Q: What stands out at this site on the membrane lipoprotein lipid attachment site-containing protein from Angelakisella massiliensis?

A: A methionine on a helix, offering a greasy surface amid aspartates and arginines. All structures and binding effects here come from computation rather than measurement.

Q: The target sequence is: MKKMIFTAIFAVLLLSGCAQANGEKMTQSIQSSSLAQSAQSQSAVSSESSSAAQSMASSSAQSTASSSESAVSSSCSSTLSDVVTGDAATDEENYYRNKAEQEAIDVEIDNLEAKYRIGELDRDTFIVQKQELELQENVLEAEEDLLEDVVDMNYRMNRTLPEGTLEQLLEQLRQVETDGRALEVEENTLKQDYRAGNITREDFVTKMVEIVRQEEALDRQEDALEDALERMGWDD

The starting nanobody, numbered sequentially along its chain, is: EVQLVESGGGLVQAGGSLRLSCAASGSISDIKIVGWYRQAPGKQRVVVASINSGGIIVYSNSVKGRFTISRDNAKNTVYLQMNSLKPEDTAVYYCWLYFYSKDPYWGQGTQVTVSS

The two are predicted to dock like this:
């Protein structure tokens, strides 16, 4: 999890074209403060990729969303704080789906870069298409952090730590690492299928949600085992 | 180590208001997130409202528009203003802190009972 969530907050101002309406200027009240500085220097580097991503989108988006919210501007109409519902099962499912969507976008960016590298895509088209994917990913990253906070807190408030001898807990930790490697192979295979165009984005995301759910379960088990081991004095 | 003490709970009629306070005894300068959760009888604890380190506030859908979370960093205190209370808001309310440490800290809770 990245602590650069604030860079993603100005991504909310750039939702779905609302920001493009004034995208070049971020009026950067964005306090901007931290965001503007990183945006300007970073745009010098990867240039166009994120600079258009800036500004003032949210106000206009909200005004358009209410009557056609599901069809037309639902992505513009959401504020970042609305992404968390407070229903634990719903927030958890949205969290897994969010991470799966990010994985799909990562593959799509890789495919786009590969086409550009071999000359199948001209520079201007590549820049525009990559920026659109990065904007979507920035929004997802900002949403992920809020979902993660709530989902992780719900889990930690309600979990029980594993019990056992030091040897039993260390063996469970080893098993978690082994299961994690097997899951990584499954994930890579699914990404290869998507990269090759063998499955649709919808099929990829559906299958990736299940992988993400299992990854989170393993991460939680690992964290709980490490906490239990610390209480026993191991690994100081 | 941080200790949390909640106060402000009580019995109130539907439509009424209560303000909960949570005083922290230690430094909260490095918190990742702070907030309130509640537990109704026989149910799991669920998040009600939170503020993260960037100042972003999140509410569960069941309380949006009725509850307001705030914090006073100078006093190491977190508040929950609860308006338009409903019988389904009846629960023990807990303040919680999550540092970048492994487990959250939480208090002993304060009972809120909303009579119809």
């Amino acid at each position: 999890m990245k602590k650069m969530i604030f860079t993603a907050i100005f991504a909310v101002l750039l939702l779905s074209g609302c920001a493009q309406a004034n995208g070049e200027k971020m009026t950067q009240s964005i306090q901007s403060s931290s965001l503007a500085q990183s945006a300007q220097s970073q745009s010098a580097v990867s240039s166009e990729s994120s600079s258009a991503a800036q500004s003032m989108a949210s106000s206009s988006a909200q005004s358009t969303a209410s009557s056609s919210e599901s069809a037309v501007s639902s992505s513009c109409s959401s504020t970042l704080s609305d992404v968390v519902t407070g229903d634990a099962a719903t927030d958890e499912e949205n969290y897994y789906r969010n991470k799966a969507e990010q994985e799909a976008i990562d593959v799509e960016i890789d495919n786009l870069e590969a086409k550009y590298r071999i000359g199948e895509l001209d520079r201007d088209t590549f820049i525009v298409q990559k920026q659109e994917l990065e904007l979507q990913e920035n929004v997802l990253e900002a949403e992920e952090d809020l979902l993660e906070d709530v989902v992780d807190m719900n889990y930690r408030m309600n979990r029980t730590l594993p019990e056992g001898t030091l040897e039993q807990l260390l063996e469970q930790l080893r098993q978690v690492e082994t299961d994690g490697r097997a899951l990584e192979v499954e994930e890579n295979t699914l990404k290869q299928d998507y990269r090759a165009g063998n499955i649709t984005r919808e099929d990829f995301v559906t299958k990736m949600v299940e992988i993400v759910r299992q990854e989170e379960a393993l991460d939680r088990q690992e964290d709980a085992l490490e906490d239990a081991l610390e209480r026993m004095g191991w690994d100081d | 180590e941080v200790q949390l003490v909640e106060s402000g709970g009580g019995l109130v009629q539907a439509g009424g208001s209560l303000r909960l306070s949570c005083a922290a005894s230690g430094s909260i300068s490095d918190i990742k997130i702070v907030g309130w959760y509640r537990q109704a009888p026989g149910k799991q604890r669920v998040v009600v409202a939170s503020i993260n380190s960037g100042g972003i506030i999140v509410y569960s859908n069941s309380v949006k528009g009725r509850f307001t979370i705030s914090r006073d960093n100078a006093k190491n205190t977190v508040y929950l203003q609860m308006n338009s209370l409903k019988p389904e808001d009846t629960a023990v309310y807990y303040c919680w802190l999550y540092f970048y440490s492994k487990d959250p800290y939480w208090g002993q809770g304060t009972q809120v009972t909303v009579s119809s």

How do they meet?

A: Binder Ile33, Trp96, Tyr98 and Pro104 surround that methionine, target Met153. Binder Ile56 rests on target Leu146, while binder Lys32 pairs with target Asp149.

Q: Categorise binder Ile33 to Leu with Tyr100 to Lys: affinity-enhancing, reducing or neutral?

A: Predicted to be enhancing. In CDR1, Leu33 keeps target Asp149 and trades Met153 for Val150 as the pose shifts. In CDR3, Lys100 forms salt bridges to target Glu148 and Asp149, where tyrosine had no stable contact. Complementing this acidic patch plausibly helps, though neither edit is isolated. This becomes the parent, the design that further edits build on.

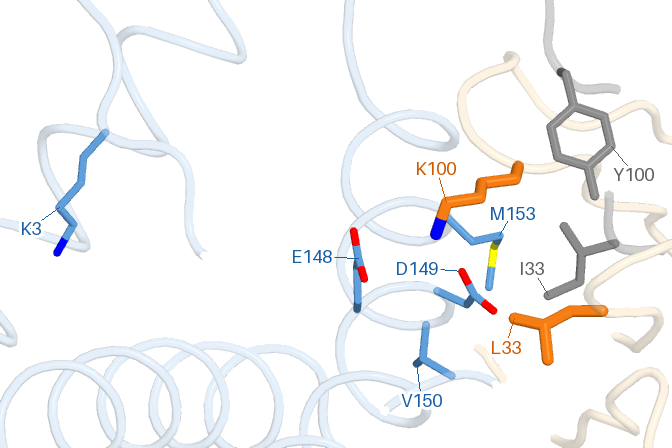
Ile33 to Leu and Tyr100 to Lys, old side chains gray and new orange, with target Glu148, Asp149, Val150 and Met153 in blue. Dashes in these pictures mark polar contacts in a single prediction; the text follows the consensus of the predictions, so the two can differ.

Q: Claim: the variant with Leu33 to Val and Ile56 to Leu binds about as well as the parent. True or false?

A: False; it is predicted to bind worse. Val33 touches target Met153 instead of Asp149 and Val150, while CDR2's Leu56 stays on target Leu146. Valine may lack reach, but either edit could be responsible.

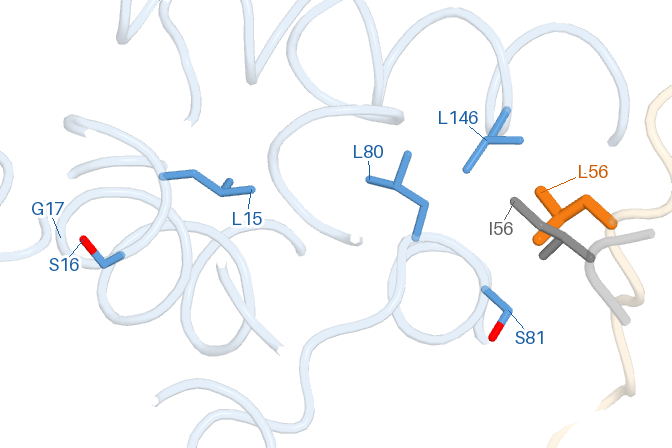
Ile56 to Leu, with target Leu80, Ser81 and Leu146.

Q: Is binding lower or higher after Asn52 to Asp with Val58 to Leu, both in CDR2?

A: Far lower, as modelled. Position 52 loses its faint touch on target Leu146, while Leu58 keeps target Val84 and adds Gly86 and Val150. Binder Tyr98 leaves target Asp149. Extra negative charge may suit this acidic target poorly.

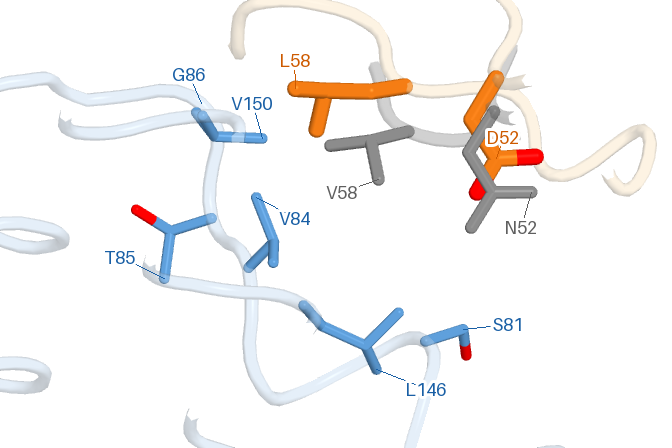
Asn52 to Asp and Val58 to Leu, with target Val84, Gly86, Leu146 and Val150.

Q: How would you categorise Asp30 to Gly?

A: Affinity-neutral in the prediction. Neither residue at this CDR1 position holds a contact with the target, and the parent stays.

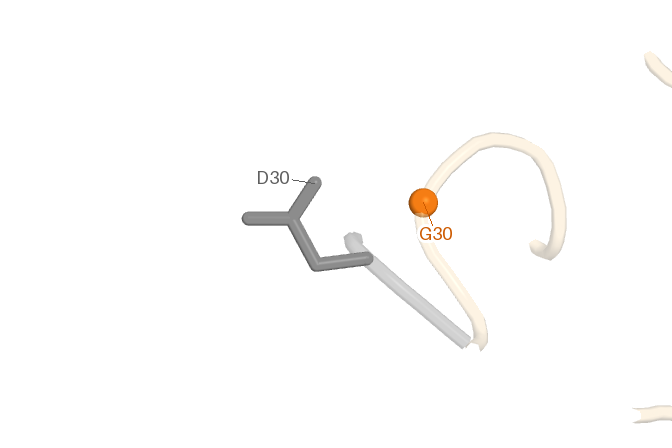
Asp30 to Gly, with no target residue near enough to draw.

Q: Tyr98 to Phe with Pro104 to Asn leaves binding about equal. True or false?

A: True, as computed, so neither is kept. The pose shifts, and Phe98 lies against target Arg156 instead of Asp149, Asp152 and Met153, lacking the hydroxyl to hydrogen-bond with Asp152. Asn104 only grazes target Arg156, where proline pressed against it and Met157. New contacts elsewhere, including binder Leu33 and Tyr37 on target Met153, may compensate.

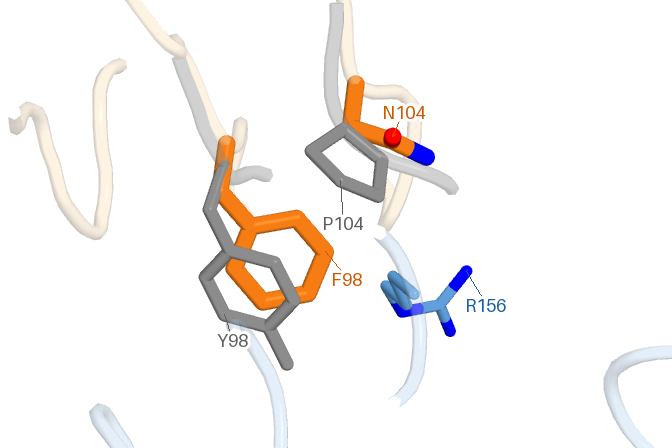
Tyr98 to Phe and Pro104 to Asn, with target Arg156.

Q: Lower or higher after Ile56 to Ala?

A: Predicted binding is far lower. Alanine scarcely reaches target Leu146, the pose moves, and binder Leu33, Tyr98 and Pro104 each lose packing. Isoleucine's hydrophobic bulk seems to steady the wider interface.

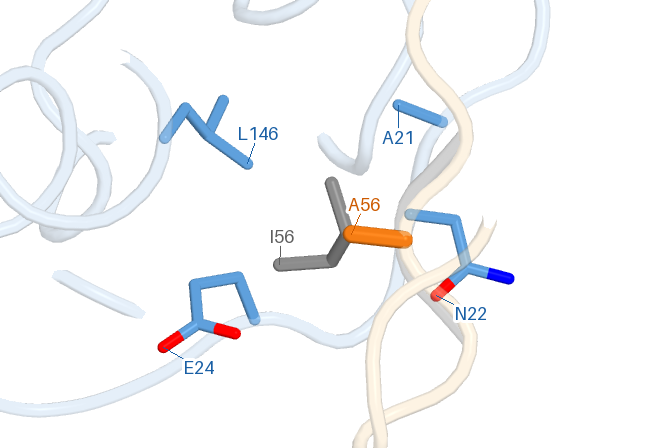
Ile56 to Ala, with target Ala21, Asn22, Glu24 and Leu146.

Q: Which category fits Ser101 to Asp?

A: Neutral for predicted affinity, and it is not kept. This CDR3 serine brushes target Asp152 and Arg156; aspartate puts a like charge near Asp152, apparently at little cost.

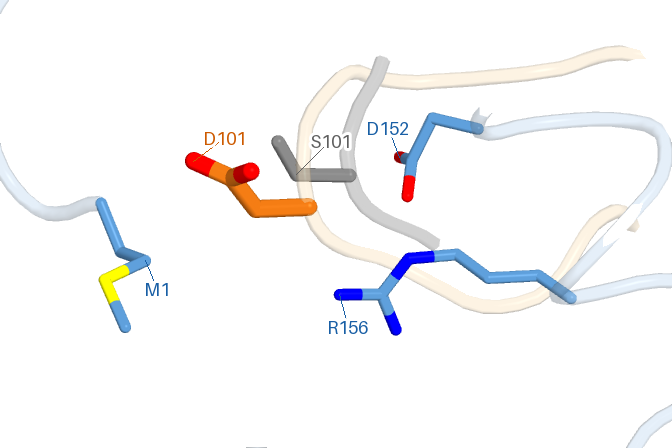
Ser101 to Asp, with target Asp152 and Arg156.

Q: Claim: Ile56 to Asn with Tyr59 to Trp matches the parent. True?

A: False; the variant is expected to bind far worse. In a shifted pose, Asn56 meets target Leu80 instead of Leu146, while position 59 only skims target Thr85 with either ring. A polar amide is probably a poor substitute for isoleucine, though tryptophan may contribute.

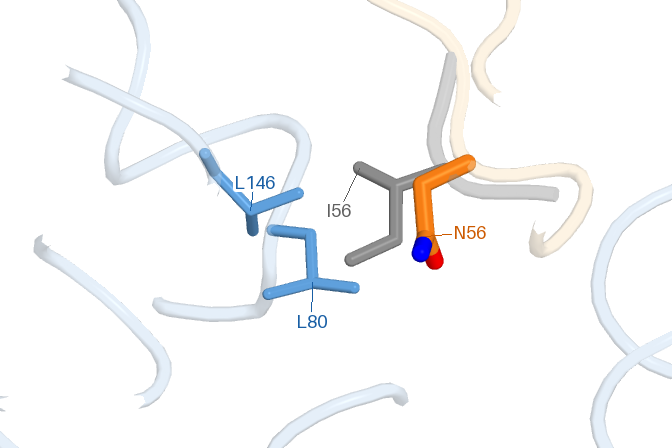
Ile56 to Asn, with target Leu80 and Leu146.

Q: Does binding fall or rise after Ile57 to Tyr with Asp103 to Glu?

A: Neither; it is computed to be essentially the same. Position 57 goes from grazing target Ser81 to a backbone hydrogen bond with it, while Glu103 loses the salt bridges to target Arg156 and Arg159. The pose shifts and binder Tyr37 hydrogen-bonds to target Asn154, so gains may offset losses. The parent stays.

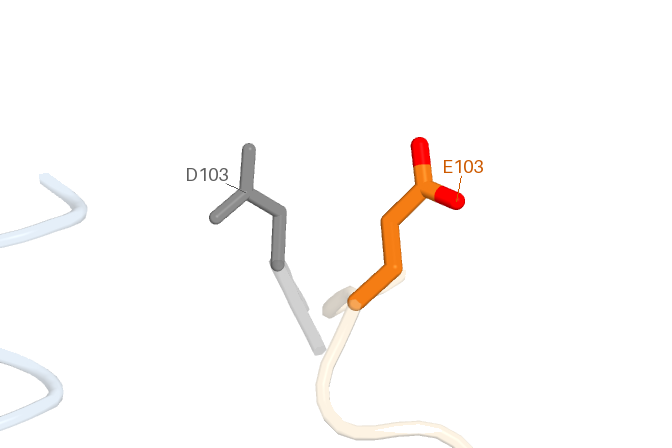
Asp103 to Glu, with no target residue near enough to draw.

Q: Categorise Lys32 to Arg with Ile57 to Pro.

A: Affinity-enhancing, by prediction, and both enter the parent. Arg32 keeps lysine's packing and salt bridge with target Asp149, Pro57 loses the light touch on target Ser81, and binder Lys64 gains a hydrogen bond to the backbone of target Thr85. Proline might stiffen CDR2, but the contacts do not show which edit helps.

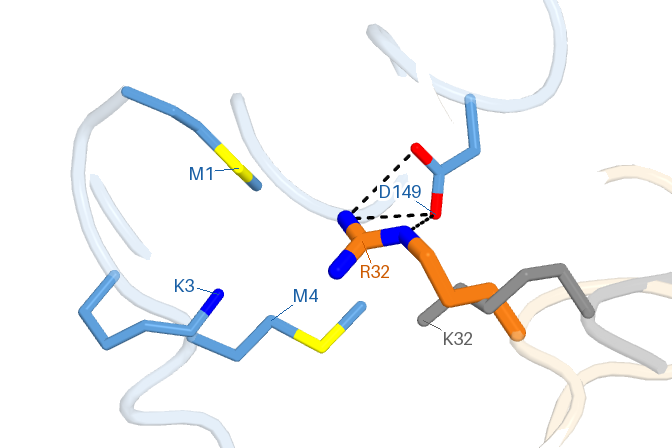
Lys32 to Arg, with target Met1, Lys3, Met4 and Asp149.

Q: Arg32 to Tyr with Asp103 to Leu binds about like the parent. True or false?

A: False; predicted binding is far worse. No reliable pose emerges, so the new contacts are unknown. The edits remove the charges that pair with target Asp149, Arg156 and Arg159, a plausible cause.

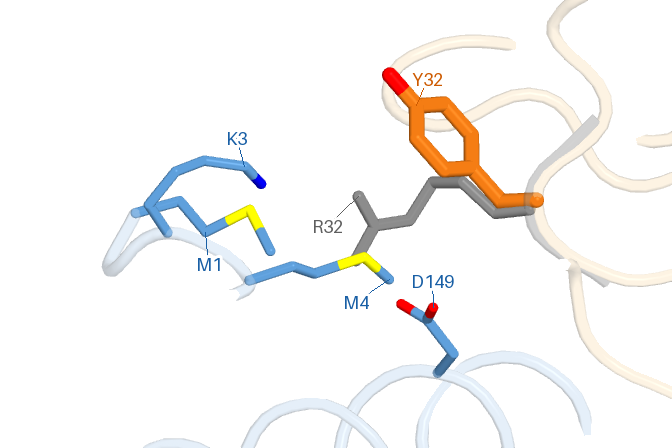
Arg32 to Tyr, laid onto the parent's pose near target Asp149.

Q: On this parent, is binding lower or higher after Asp30 to Gly?

A: Essentially unchanged, as modelled. Position 30 again has no lasting target contact either way, and aspartate stays.

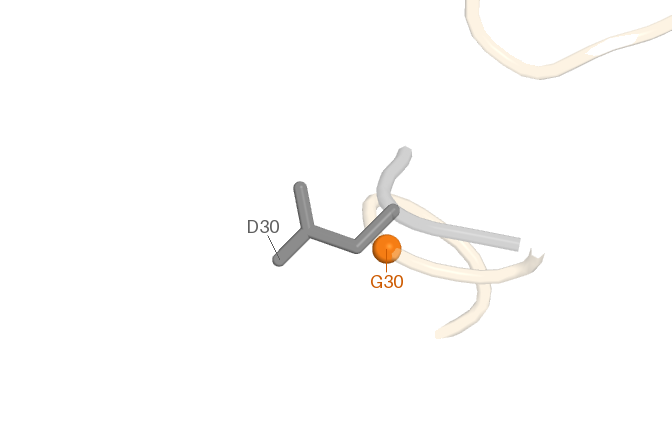
Asp30 to Gly, with no target residue within drawing range.

Q: What category suits Arg32 to Tyr with Tyr98 to Leu?

A: Strongly affinity-reducing, in the prediction. Tyr32 loses the salt bridge and hardly meets target Asp149, while Leu98 merely brushes target Asp152 and Met153. The pose shifts, and binder Lys100 parts from target Glu148. Losing the charge, the aromatic ring at 98, or both could explain it.

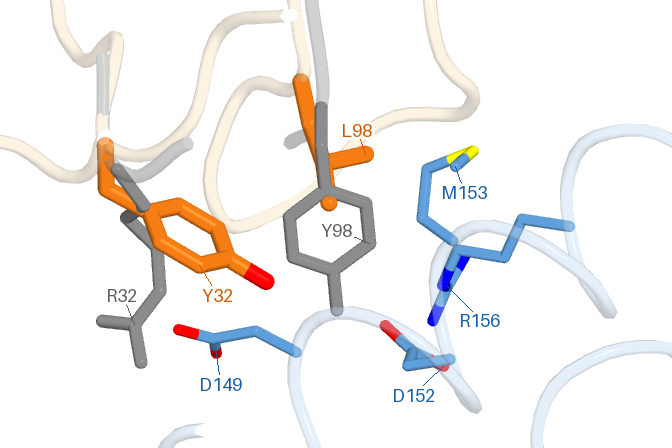
Arg32 to Tyr and Tyr98 to Leu, with target Asp149, Asp152, Met153 and Arg156.

Q: Claim: the Val34 to Met variant and the parent bind about equally. True?

A: False; it is predicted to bind better, and becomes the parent. Neither side chain at this CDR1 position steadily touches the target, but binder Ile56 gains packing on target Leu80. The effect may be indirect, perhaps through how the loops are supported.

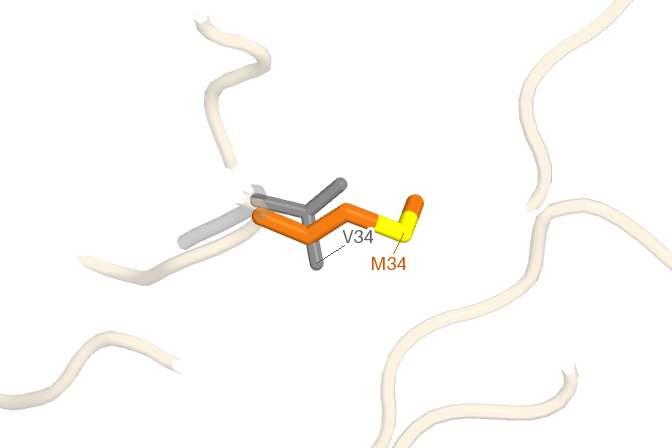
Val34 to Met, with no target residue near enough to draw.

Q: Lower or higher after Val58 to Phe?

A: Neither; computed binding is about the same, so valine stays. The ring keeps target Val84 and also reaches Ser81, Leu146 and Val150. There seems to be room for bulk here, but no reward for it.

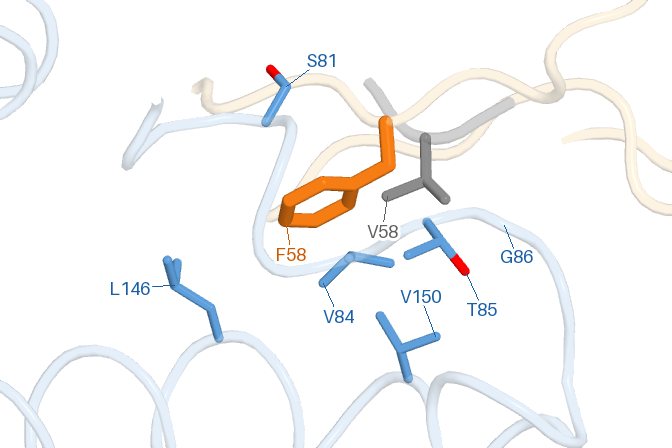
Val58 to Phe, with target Ser81, Val84, Leu146 and Val150.

Q: Categorise Leu33 to Val with Asn52 to Ile.

A: Predicted to reduce affinity. Val33 retains target Met153 but loses Asp149 and Val150. Ile52 nestles against target Val84, Leu146 and Val150, where asparagine only grazed Leu146. Both Val33 variants fare worse, suggesting that leucine's reach matters, though each carries another edit.

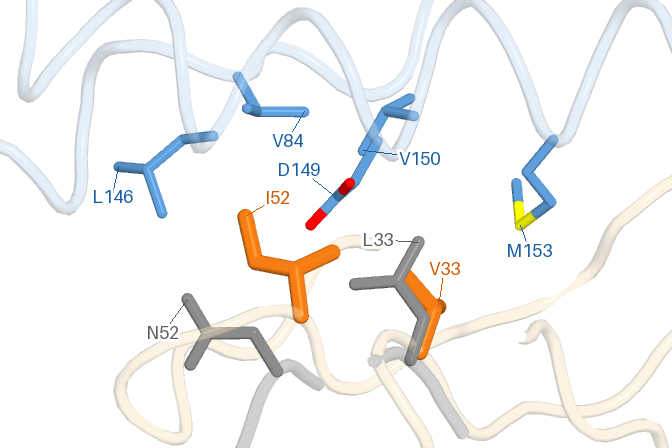
Leu33 to Val and Asn52 to Ile, with target Val84, Leu146, Asp149, Val150 and Met153.

Q: Tyr98 to Leu with Pro104 to Leu leaves binding about equal. True or false?

A: False; it is expected to be far worse, and the variant cannot be placed with confidence. In the parent, these CDR3 residues cover the target helix from Asp149 to Met157. Leucines may reproduce neither the flat ring nor proline's constraint on the loop.

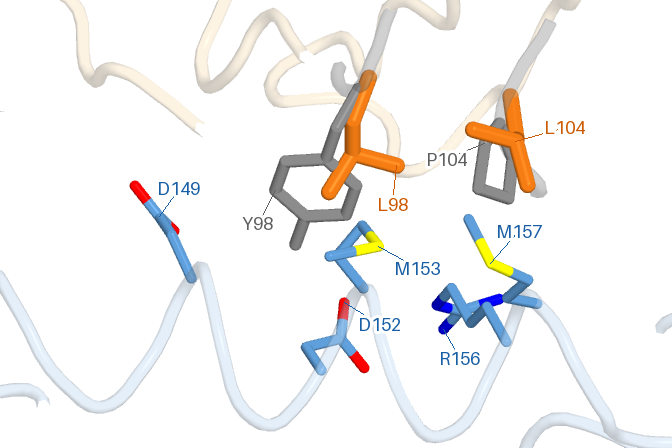
Tyr98 to Leu and Pro104 to Leu, laid onto the parent's pose with target Asp149, Asp152, Met153, Arg156 and Met157.

Q: Which design comes out best overall?

A: The one carrying Lys32 to Arg, Ile33 to Leu, Val34 to Met, Ile57 to Pro and Tyr100 to Lys. It is predicted to bind far better than the start, with moderate confidence in its interface.

Its sequence is: EVQLVESGGGLVQAGGSLRLSCAASGSISDIRLMGWYRQAPGKQRVVVASINSGGIPVYSNSVKGRFTISRDNAKNTVYLQMNSLKPEDTAVYYCWLYFKSKDPYWGQGTQVTVSS

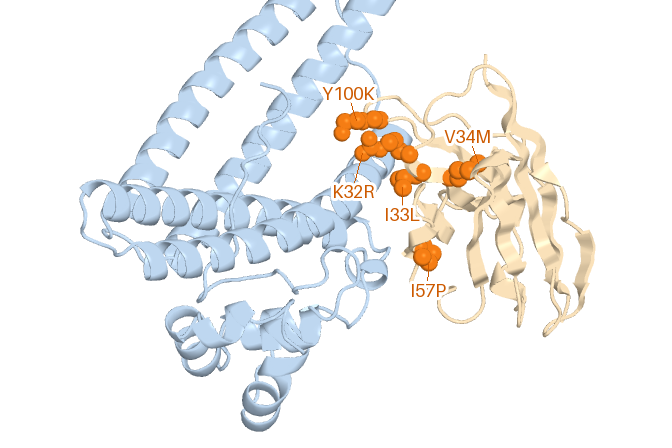
The final complex, target pale blue and binder pale orange, with side chains that differ from the start as orange spheres.

Q: So what does this target want from a binder?

A: The predictions favor a hydrophobic grip on its helix, edged with charge. That means a positive side chain at binder position 32 facing target Asp149, leucine at 33 spanning target Asp149, Val150 and Met153, isoleucine at 56 against target Leu80 and Leu146, and an aromatic ring at 98. Binder Trp96, Tyr37 and Arg45 cover target Met157, though no variant tests them.

Binder Met34 is favored without a direct contact. Pro57 and Lys100 arrive with other edits, and neither is among the final contacts. Binder Asp103 pairs with target Arg156 and Arg159, yet one variant loses those bridges at no net predicted cost.

The clearest thing to avoid is shrinking binder Ile56 to alanine. Paired edits also argue against asparagine at 56, tyrosine at 32, valine at 33, aspartate at 52 and leucine at 98. Extra contact alone, as with Phe58, does not ensure better predicted binding.